# Editing a minibinder against an adenylyltransferase/cytidyltransferase family protein

Our target is an adenylyltransferase/cytidyltransferase family protein: MRKVMVFGTFDVLHPGHLFLFEQAKQHGHFLIVIVAHDKTAHKVKGHKTTFNEQKRLNAVLSVPVVDFATLGHLDDVYKVLEEYCPDVVCLGYDQQAFTDRLVTELKKRRLQSRIIRLPAYKPEKFKSSLLKKEGVVKSVVTIFS

Our starting binder: QEEIKEFEEFILKQFKYVKNKGQYKSILRYLKRRIKKTKDKEEKEILKKLLKKFKKYVEEKNKKNQ

Predicted starting complex, target first:
């Protein structure tokens, strides 16, 4: 049985996140989603999230393709690799967070996880065509709520 | 077979990480889906036993909060 892991903030779920989960699931049988703590997300994004970490976690858990999800760790964001031992770690198309040390941390921990960068979601369908204006962001996921 | 046993051990190990209803529901959803799709009687019985263990673990955890 192949375990697949993804990382992210997942603040306001939108079709791009759902696409990410569906694509990641194609590489295994059990999808684990690691949701960033508020402190981690604010540091990475440079601004506050719309939803707190518990709301973001619960939203991710409600997605049927997600088999398990949990908050990451504040002091060692890569500790989840040892805890869950994923066979595959999937990265979003433009994801930079958690990528910088991923290869090094896998080697350090003697883990054999494959790293796969997933294709881009049709970014102009909902985000770019309706919400691409600077300073104006209306996510399709906000509509889901 | 051996893959289902390895998975059983993985899921049992994850029980301690279940802290909220959403996480509980996601594991239940996964197990119920696997039981429904699995045709092998032996694998189905292993999954059914795992589901029972998971429900019992959560019930016992809730009693400790009393």
């Amino acid at each position: 049985m192949r375990k697949v892991m993804v990382f992210g903030t997942f603040d306001v779920l939108h079709p791009g996140h759902l696409f990410l989960f569906e694509q990641a699931k194609q590489h295994g049988h059990f999808l684990i989603v690691i949701v960033a703590h508020d402190k981690t997300a604010h540091k990475v994004k440079g601004h506050k999230t719309t939803f707190n970490e518990q709301k973001r976690l619960n939203a991710v858990l409600s997605v049927p393709v997600v088999d398990f999800a949990t908050l990451g760790h504040l002091d060692d964001v890569y500790k989840v690799l040892e805890e869950y031992c994923p066979d595959v770690v999937c990265l979003g198309y433009d994801q930079q967070a958690f990528t910088d040390r991923l290869v090094t941390e896998l080697k350090k921990r003697r883990l054999q996880s494959r790293i796969i960068r997933l294709p881009a979601y049709k970014p102009e369908k909902f985000k770019s065509s309706l919400l691409k204006k600077e300073g104006v962001v209306k996510s399709v996921v906000t509509i889901f709520s | 077979q051996e893959e289902i046993k390895e998975f059983e051990e993985f899921i049992l190990k994850q029980f301690k990480y279940v802290k909220n209803k959403g996480q509980y529901k996601s594991i239940l959803r996964y197990l119920k889906r696997r039981i429904k799709k699995t045709k092998d009687k032996e694998e189905k019985e292993i999954l059914k036993k795992l589901l029972k263990k998971f429900k019992k673990y959560v019930e016992e955890k809730n009693k400790k909060n009393q």

Every structure and every effect on binding here comes from computation, not experiment.

## Q23I/R29M

We begin with Q23I/R29M, which brings a large predicted loss in affinity. The binder's Gln23 hydrogen-bonds to the target backbone at Ala69, and its Arg29 does so at Leu61, Val63 and Val66. Neither new side chain can make such bonds, perhaps explaining why the variant cannot be placed reliably.

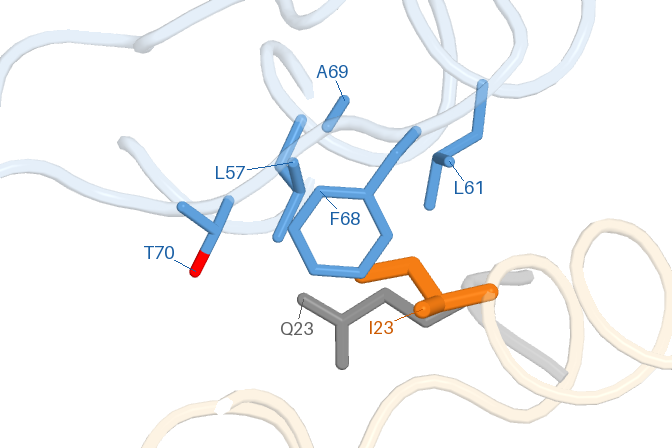
Q23I near target Leu61, Phe68 and Ala69, with the old side chain gray, the new one orange and the target blue. Only one of the repeated predictions is pictured each time, with dashes for its possible hydrogen bonds; the text goes by what most predictions agree on, which may be fewer bonds.

## Q23V/R34M

With Q23V/R34M, predicted affinity falls far below that of the parent sequence, our best design so far. The binding geometry becomes uncertain. Binder Arg34 only grazes target Met1, so suspicion falls on losing Gln23's hydrogen bond and its packing against target Leu61 and Phe68.

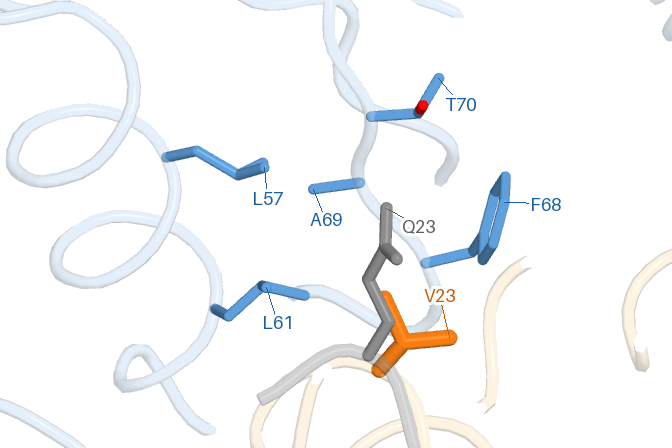
Q23V beside target Leu61, Phe68 and Ala69.

## Y30V/R34S

Y30V/R34S is predicted to make a much poorer binder. Our Tyr30 lies against the target's Phe30 and Asp67. Valine may be too small to cover that surface, though there is no dependable model to check.

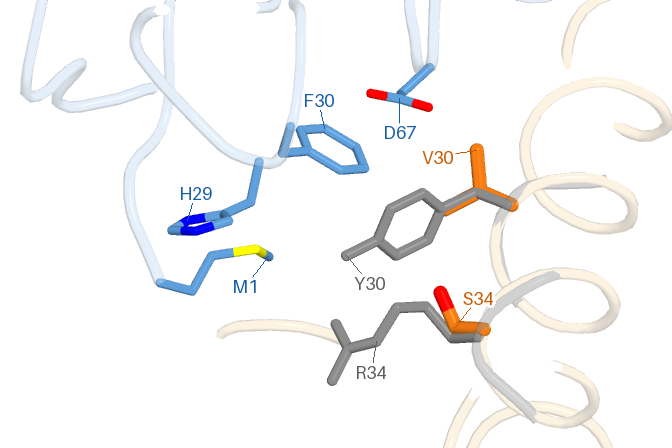
Y30V/R34S, overlaid on the earlier pose, near target Met1, Phe30 and Asp67.

## Q14Y/S26W

Q14Y/S26W shows a large loss in computed affinity and no settled placement. In the parent, Gln14 rests on target Tyr84, and Ser26 hydrogen-bonds to the backbone of target Asp67. Either bulky ring could crowd the interface.

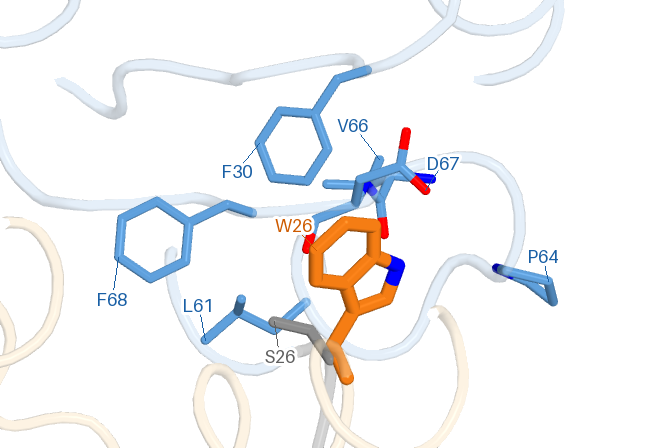
S26W, overlaid on the earlier pose, near target Leu61, Val66 and Asp67.

## Q23R/R29S

For Q23R/R29S, predicted affinity drops sharply, and the model is unreliable. Both new residues can donate hydrogen bonds, so polarity alone seems insufficient. Arginine may overshoot Gln23's site, while serine lacks Arg29's reach into the target loop.

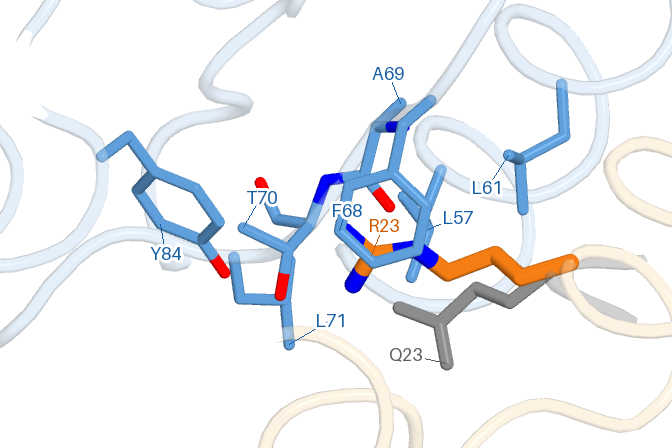
Q23R, overlaid on the earlier pose, near target Leu61, Phe68 and Ala69.

## Q14Y/R29K

Q14Y/R29K is predicted to bind less well than the parent, with no trustworthy placement. Lysine keeps Arg29's charge but lacks the broad guanidinium group that bridges backbone carbonyls. The binder's new Tyr14 could also be responsible. We stay with the starting sequence.

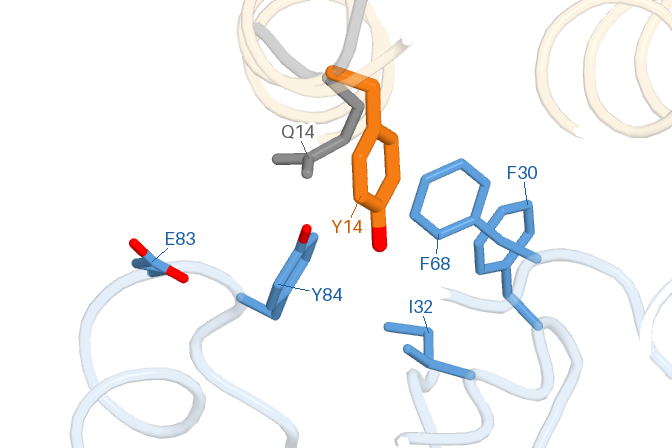
Q14Y near target Phe68, Glu83 and Tyr84.

## Y17H/Y30F

Y17H/Y30F gives a predicted gain in affinity and becomes the parent sequence. The binder's His17 keeps target Phe68 and Tyr84 but leaves Glu83. Our new Phe30 adds target Met1 to its contacts, and dropping the hydroxyl may suit this largely nonpolar patch. Meanwhile, binder Arg33 trades its salt bridge with target Asp67 for a backbone hydrogen bond at Pro64. We cannot credit either edit alone.

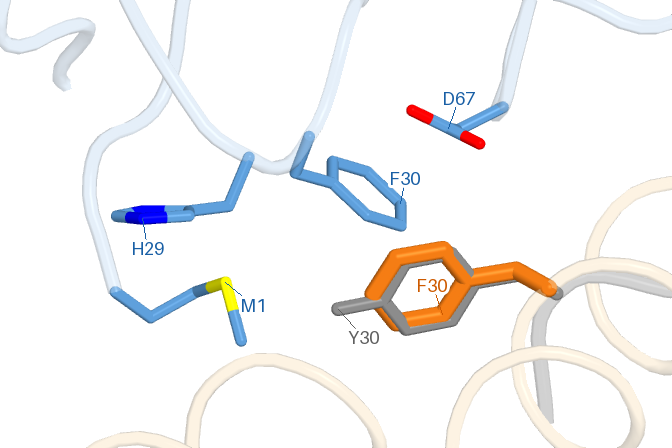
Y30F beside target Met1, Phe30 and Asp67.

## Q14I/I27L

With Q14I/I27L, predicted affinity improves, and we carry both edits forward. Binder Ile14 touches target Phe68 as well as Tyr84, while position 27 shifts from Phe68 to the target's Phe30. Together they plausibly fit this aromatic surface better, with a compact hydrocarbon replacing a polar amide.

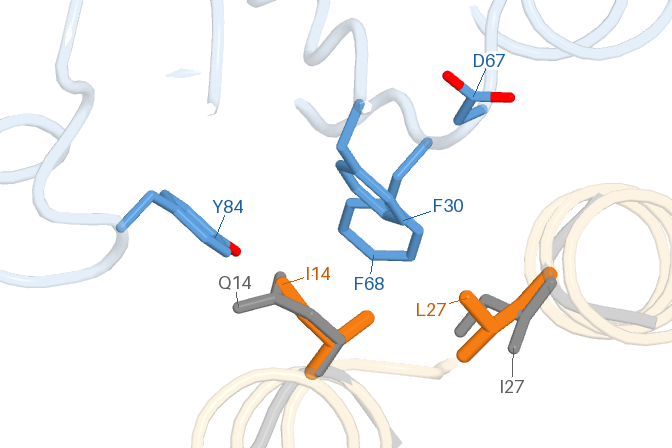
Q14I/I27L among target Phe30, Phe68 and Tyr84.

## I11V/F30L

I11V/F30L is expected to make a much weaker binder. Our Leu30 still meets target Phe30 and Asp67, but positions 11 and 27 lose the target's Phe30, and Arg29 loses target Val63 and Pro64. Smaller side chains may let the binder shift, and new contacts from its first helix apparently do not compensate.

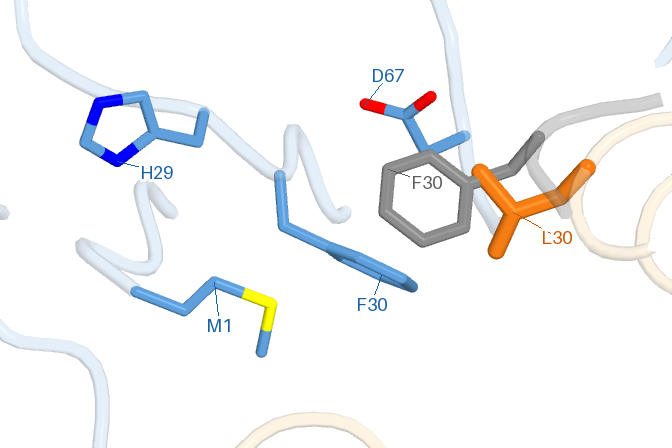
F30L beside target Met1, Phe30 and Asp67.

## Q23Y/R29F

Q23Y/R29F produces a large predicted loss, with no clear binding arrangement. Rings offer more packing surface, but they probably cannot replace the hydrogen bonds that our Gln23 and Arg29 make to the target backbone.

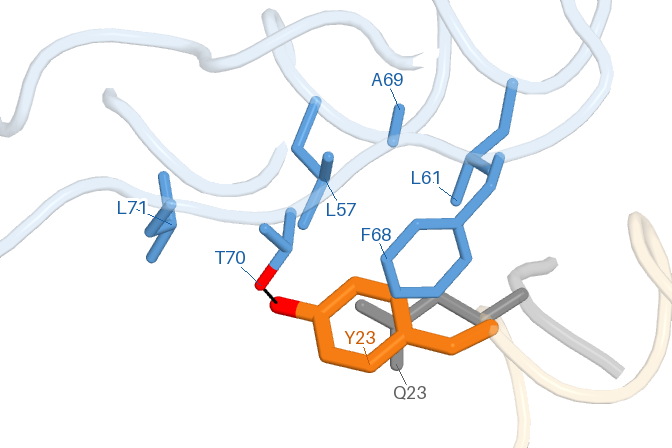
Q23Y near target Leu61, Phe68 and Ala69.

## E2R/K13L

With E2R/K13L, predicted affinity stays about level, so we keep the parent. Binder position 2 makes no lasting contact either way. Leu13 only brushes target Glu83, where Lys13 made a backbone hydrogen bond, suggesting that bond is dispensable.

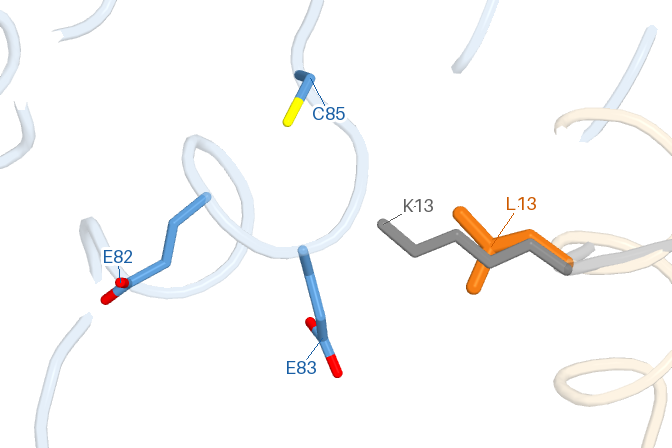
K13L near target Glu82, Glu83 and Cys85.

## F10Y/R29L

F10Y/R29L is modelled as a poorer binder than the parent. Our Tyr10 leaves target Ile32 but gains Met1 and Tyr84, including a backbone hydrogen bond to the latter. Leu29, however, loses hold of the target altogether, and Arg29's missing bonds may outweigh those additions.

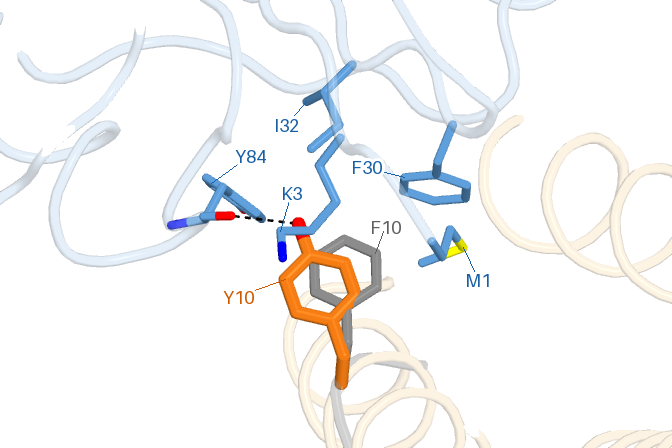
F10Y among target Met1, Lys3, Phe30 and Tyr84.

## L27I/R33E

L27I/R33E leaves computed affinity essentially unchanged and is not kept. Binder Ile27 reaches both target Phe30 and Phe68. Glu33 removes a like-charge pairing with target Lys25 but gives up the bond to Pro64, and binder Arg29 loses its bond to Leu61. These effects may cancel.

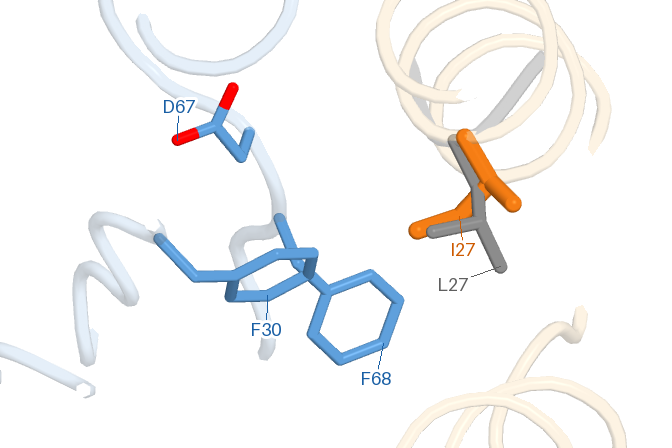
L27I beside target Phe30, Asp67 and Phe68.

## L27H/F30K

For L27H/F30K, predicted affinity falls steeply, and the complex is poorly defined. Both original side chains pack against the target's Phe30. Burying polar or charged replacements there would probably cost too much in lost hydration.

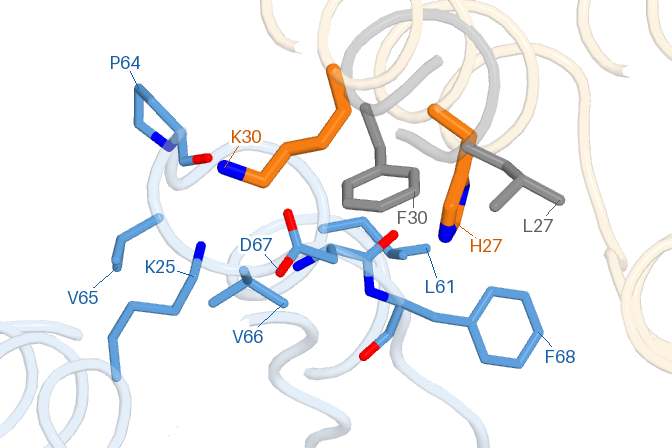
L27H/F30K, overlaid on the earlier pose, near target Val66, Asp67 and Phe68.

## F10M/G22T

F10M/G22T is predicted to bind far less well. Our Met10 keeps target Lys3 and Phe30 but swaps Ile32 for Met1, while Thr22 packs against target Asn58 and Leu61. Losing the ring may matter, but with other contacts appearing too, the size of the drop is unexplained.

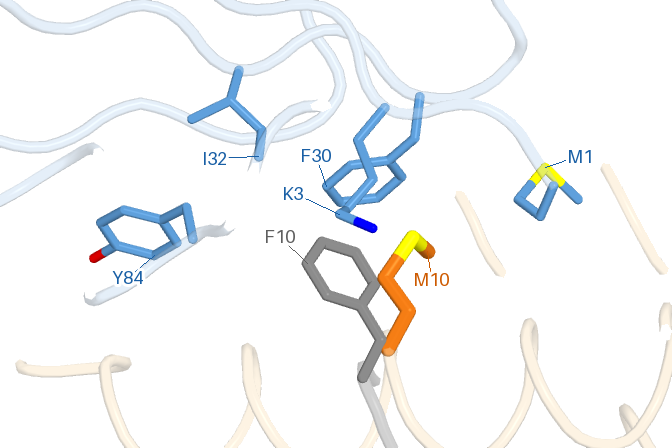
F10M among target Met1, Lys3, Phe30 and Ile32.

## F7M/S26A

F7M/S26A yields a predicted gain and becomes our parent sequence. Binder Met7 keeps the contact with target Met1. Ala26 gives up serine's hydrogen bond and lightly touches target Leu61, Val66 and Asp67. The contacts do not explain the gain, though a small, helix-favoring alanine may suit this spot.

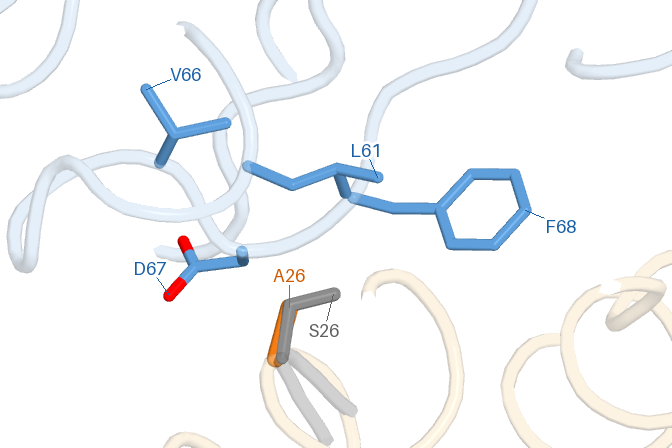
S26A near target Leu61, Val66 and Asp67.

## K13L/F54N

With K13L/F54N, predicted affinity holds about steady, and the parent stays. Our Leu13 again just skims target Glu83, and position 54, in the binder's third helix, has no persistent target contact before or after.

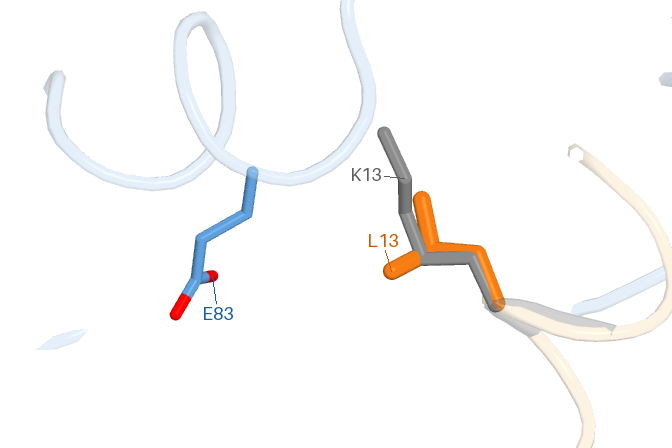
K13L beside target Glu83.

## L12E/K13L

L12E/K13L is expected to be a better binder, and we adopt it. Our Leu13 grazes target Glu83 and Tyr84, while position 12 stays off the target. Since both earlier K13L pairs were neutral, Glu12 may contribute, perhaps by stabilizing the helix, but the contacts offer little explanation.

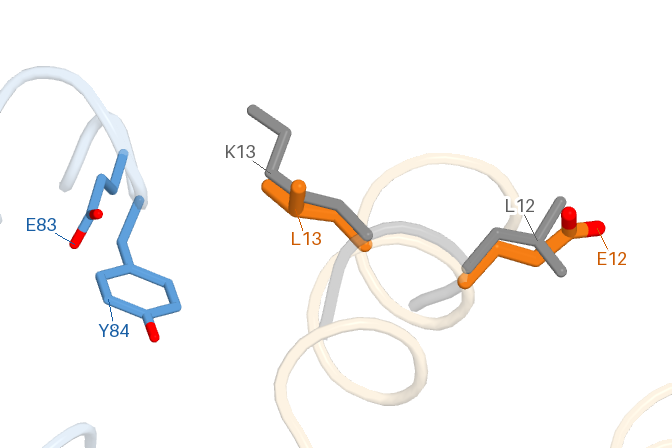
L12E/K13L near target Glu83 and Tyr84.

## L13P/F30L

L13P/F30L brings a large predicted loss and no credible placement. Proline can disrupt the binder's first helix, and leucine removes the ring that lies against target Met1, Phe30 and Asp67. Either could be responsible.

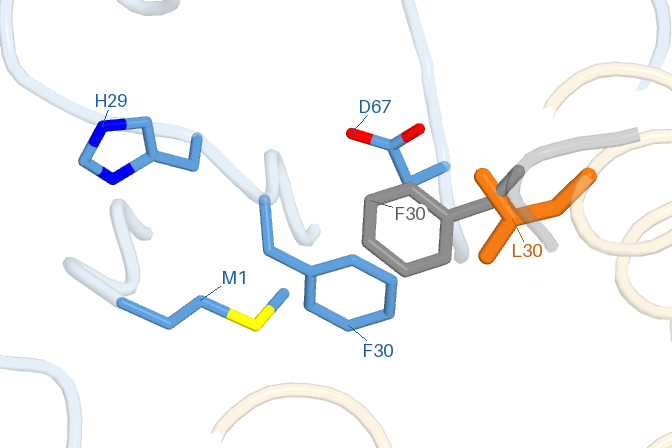
F30L near target Met1, Phe30 and Asp67.

## What this target wants

Our best design carries F7M/L12E/K13L/Q14I/Y17H/S26A/I27L/Y30F. It has a confidently modelled interface and is predicted to bind far better than the start.

Its sequence: QEEIKEMEEFIELIFKHVKNKGQYKALLRFLKRRIKKTKDKEEKEILKKLLKKFKKYVEEKNKKNQ

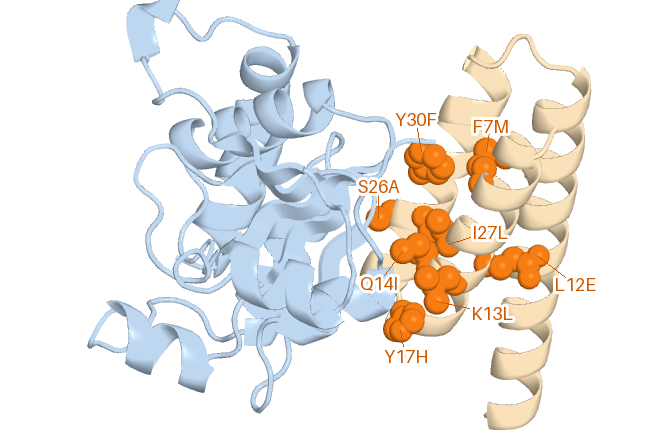
The whole final complex, with the target pale blue, the binder pale orange and side chains that differ from the start as orange spheres.

So what do the predictions favor? First, they favor keeping binder Gln23 and Arg29, which hydrogen-bond to the target backbone at Ala69 and around Leu61 to Val66. Every variant replacing either fares worse, although each also carries another edit.

Second, they favor nonpolar cover for the target's Met1, Phe30, Ile32, Phe68 and Tyr84. On the binder, that means phenylalanine at 10 and 30, isoleucine at 14, and leucine or isoleucine at 27, flanked by Met7 and His17. Position 26 does well with a small side chain. Arg33 regains its salt bridge to target Asp67 in the final model but seems less essential.

The predictions argue against bulky rings at binder positions 14 and 26, smaller or charged residues at 30, polar ones at 27, and proline within the first helix. They also caution against adding contacts at the expense of the backbone hydrogen bonds from Gln23 and Arg29.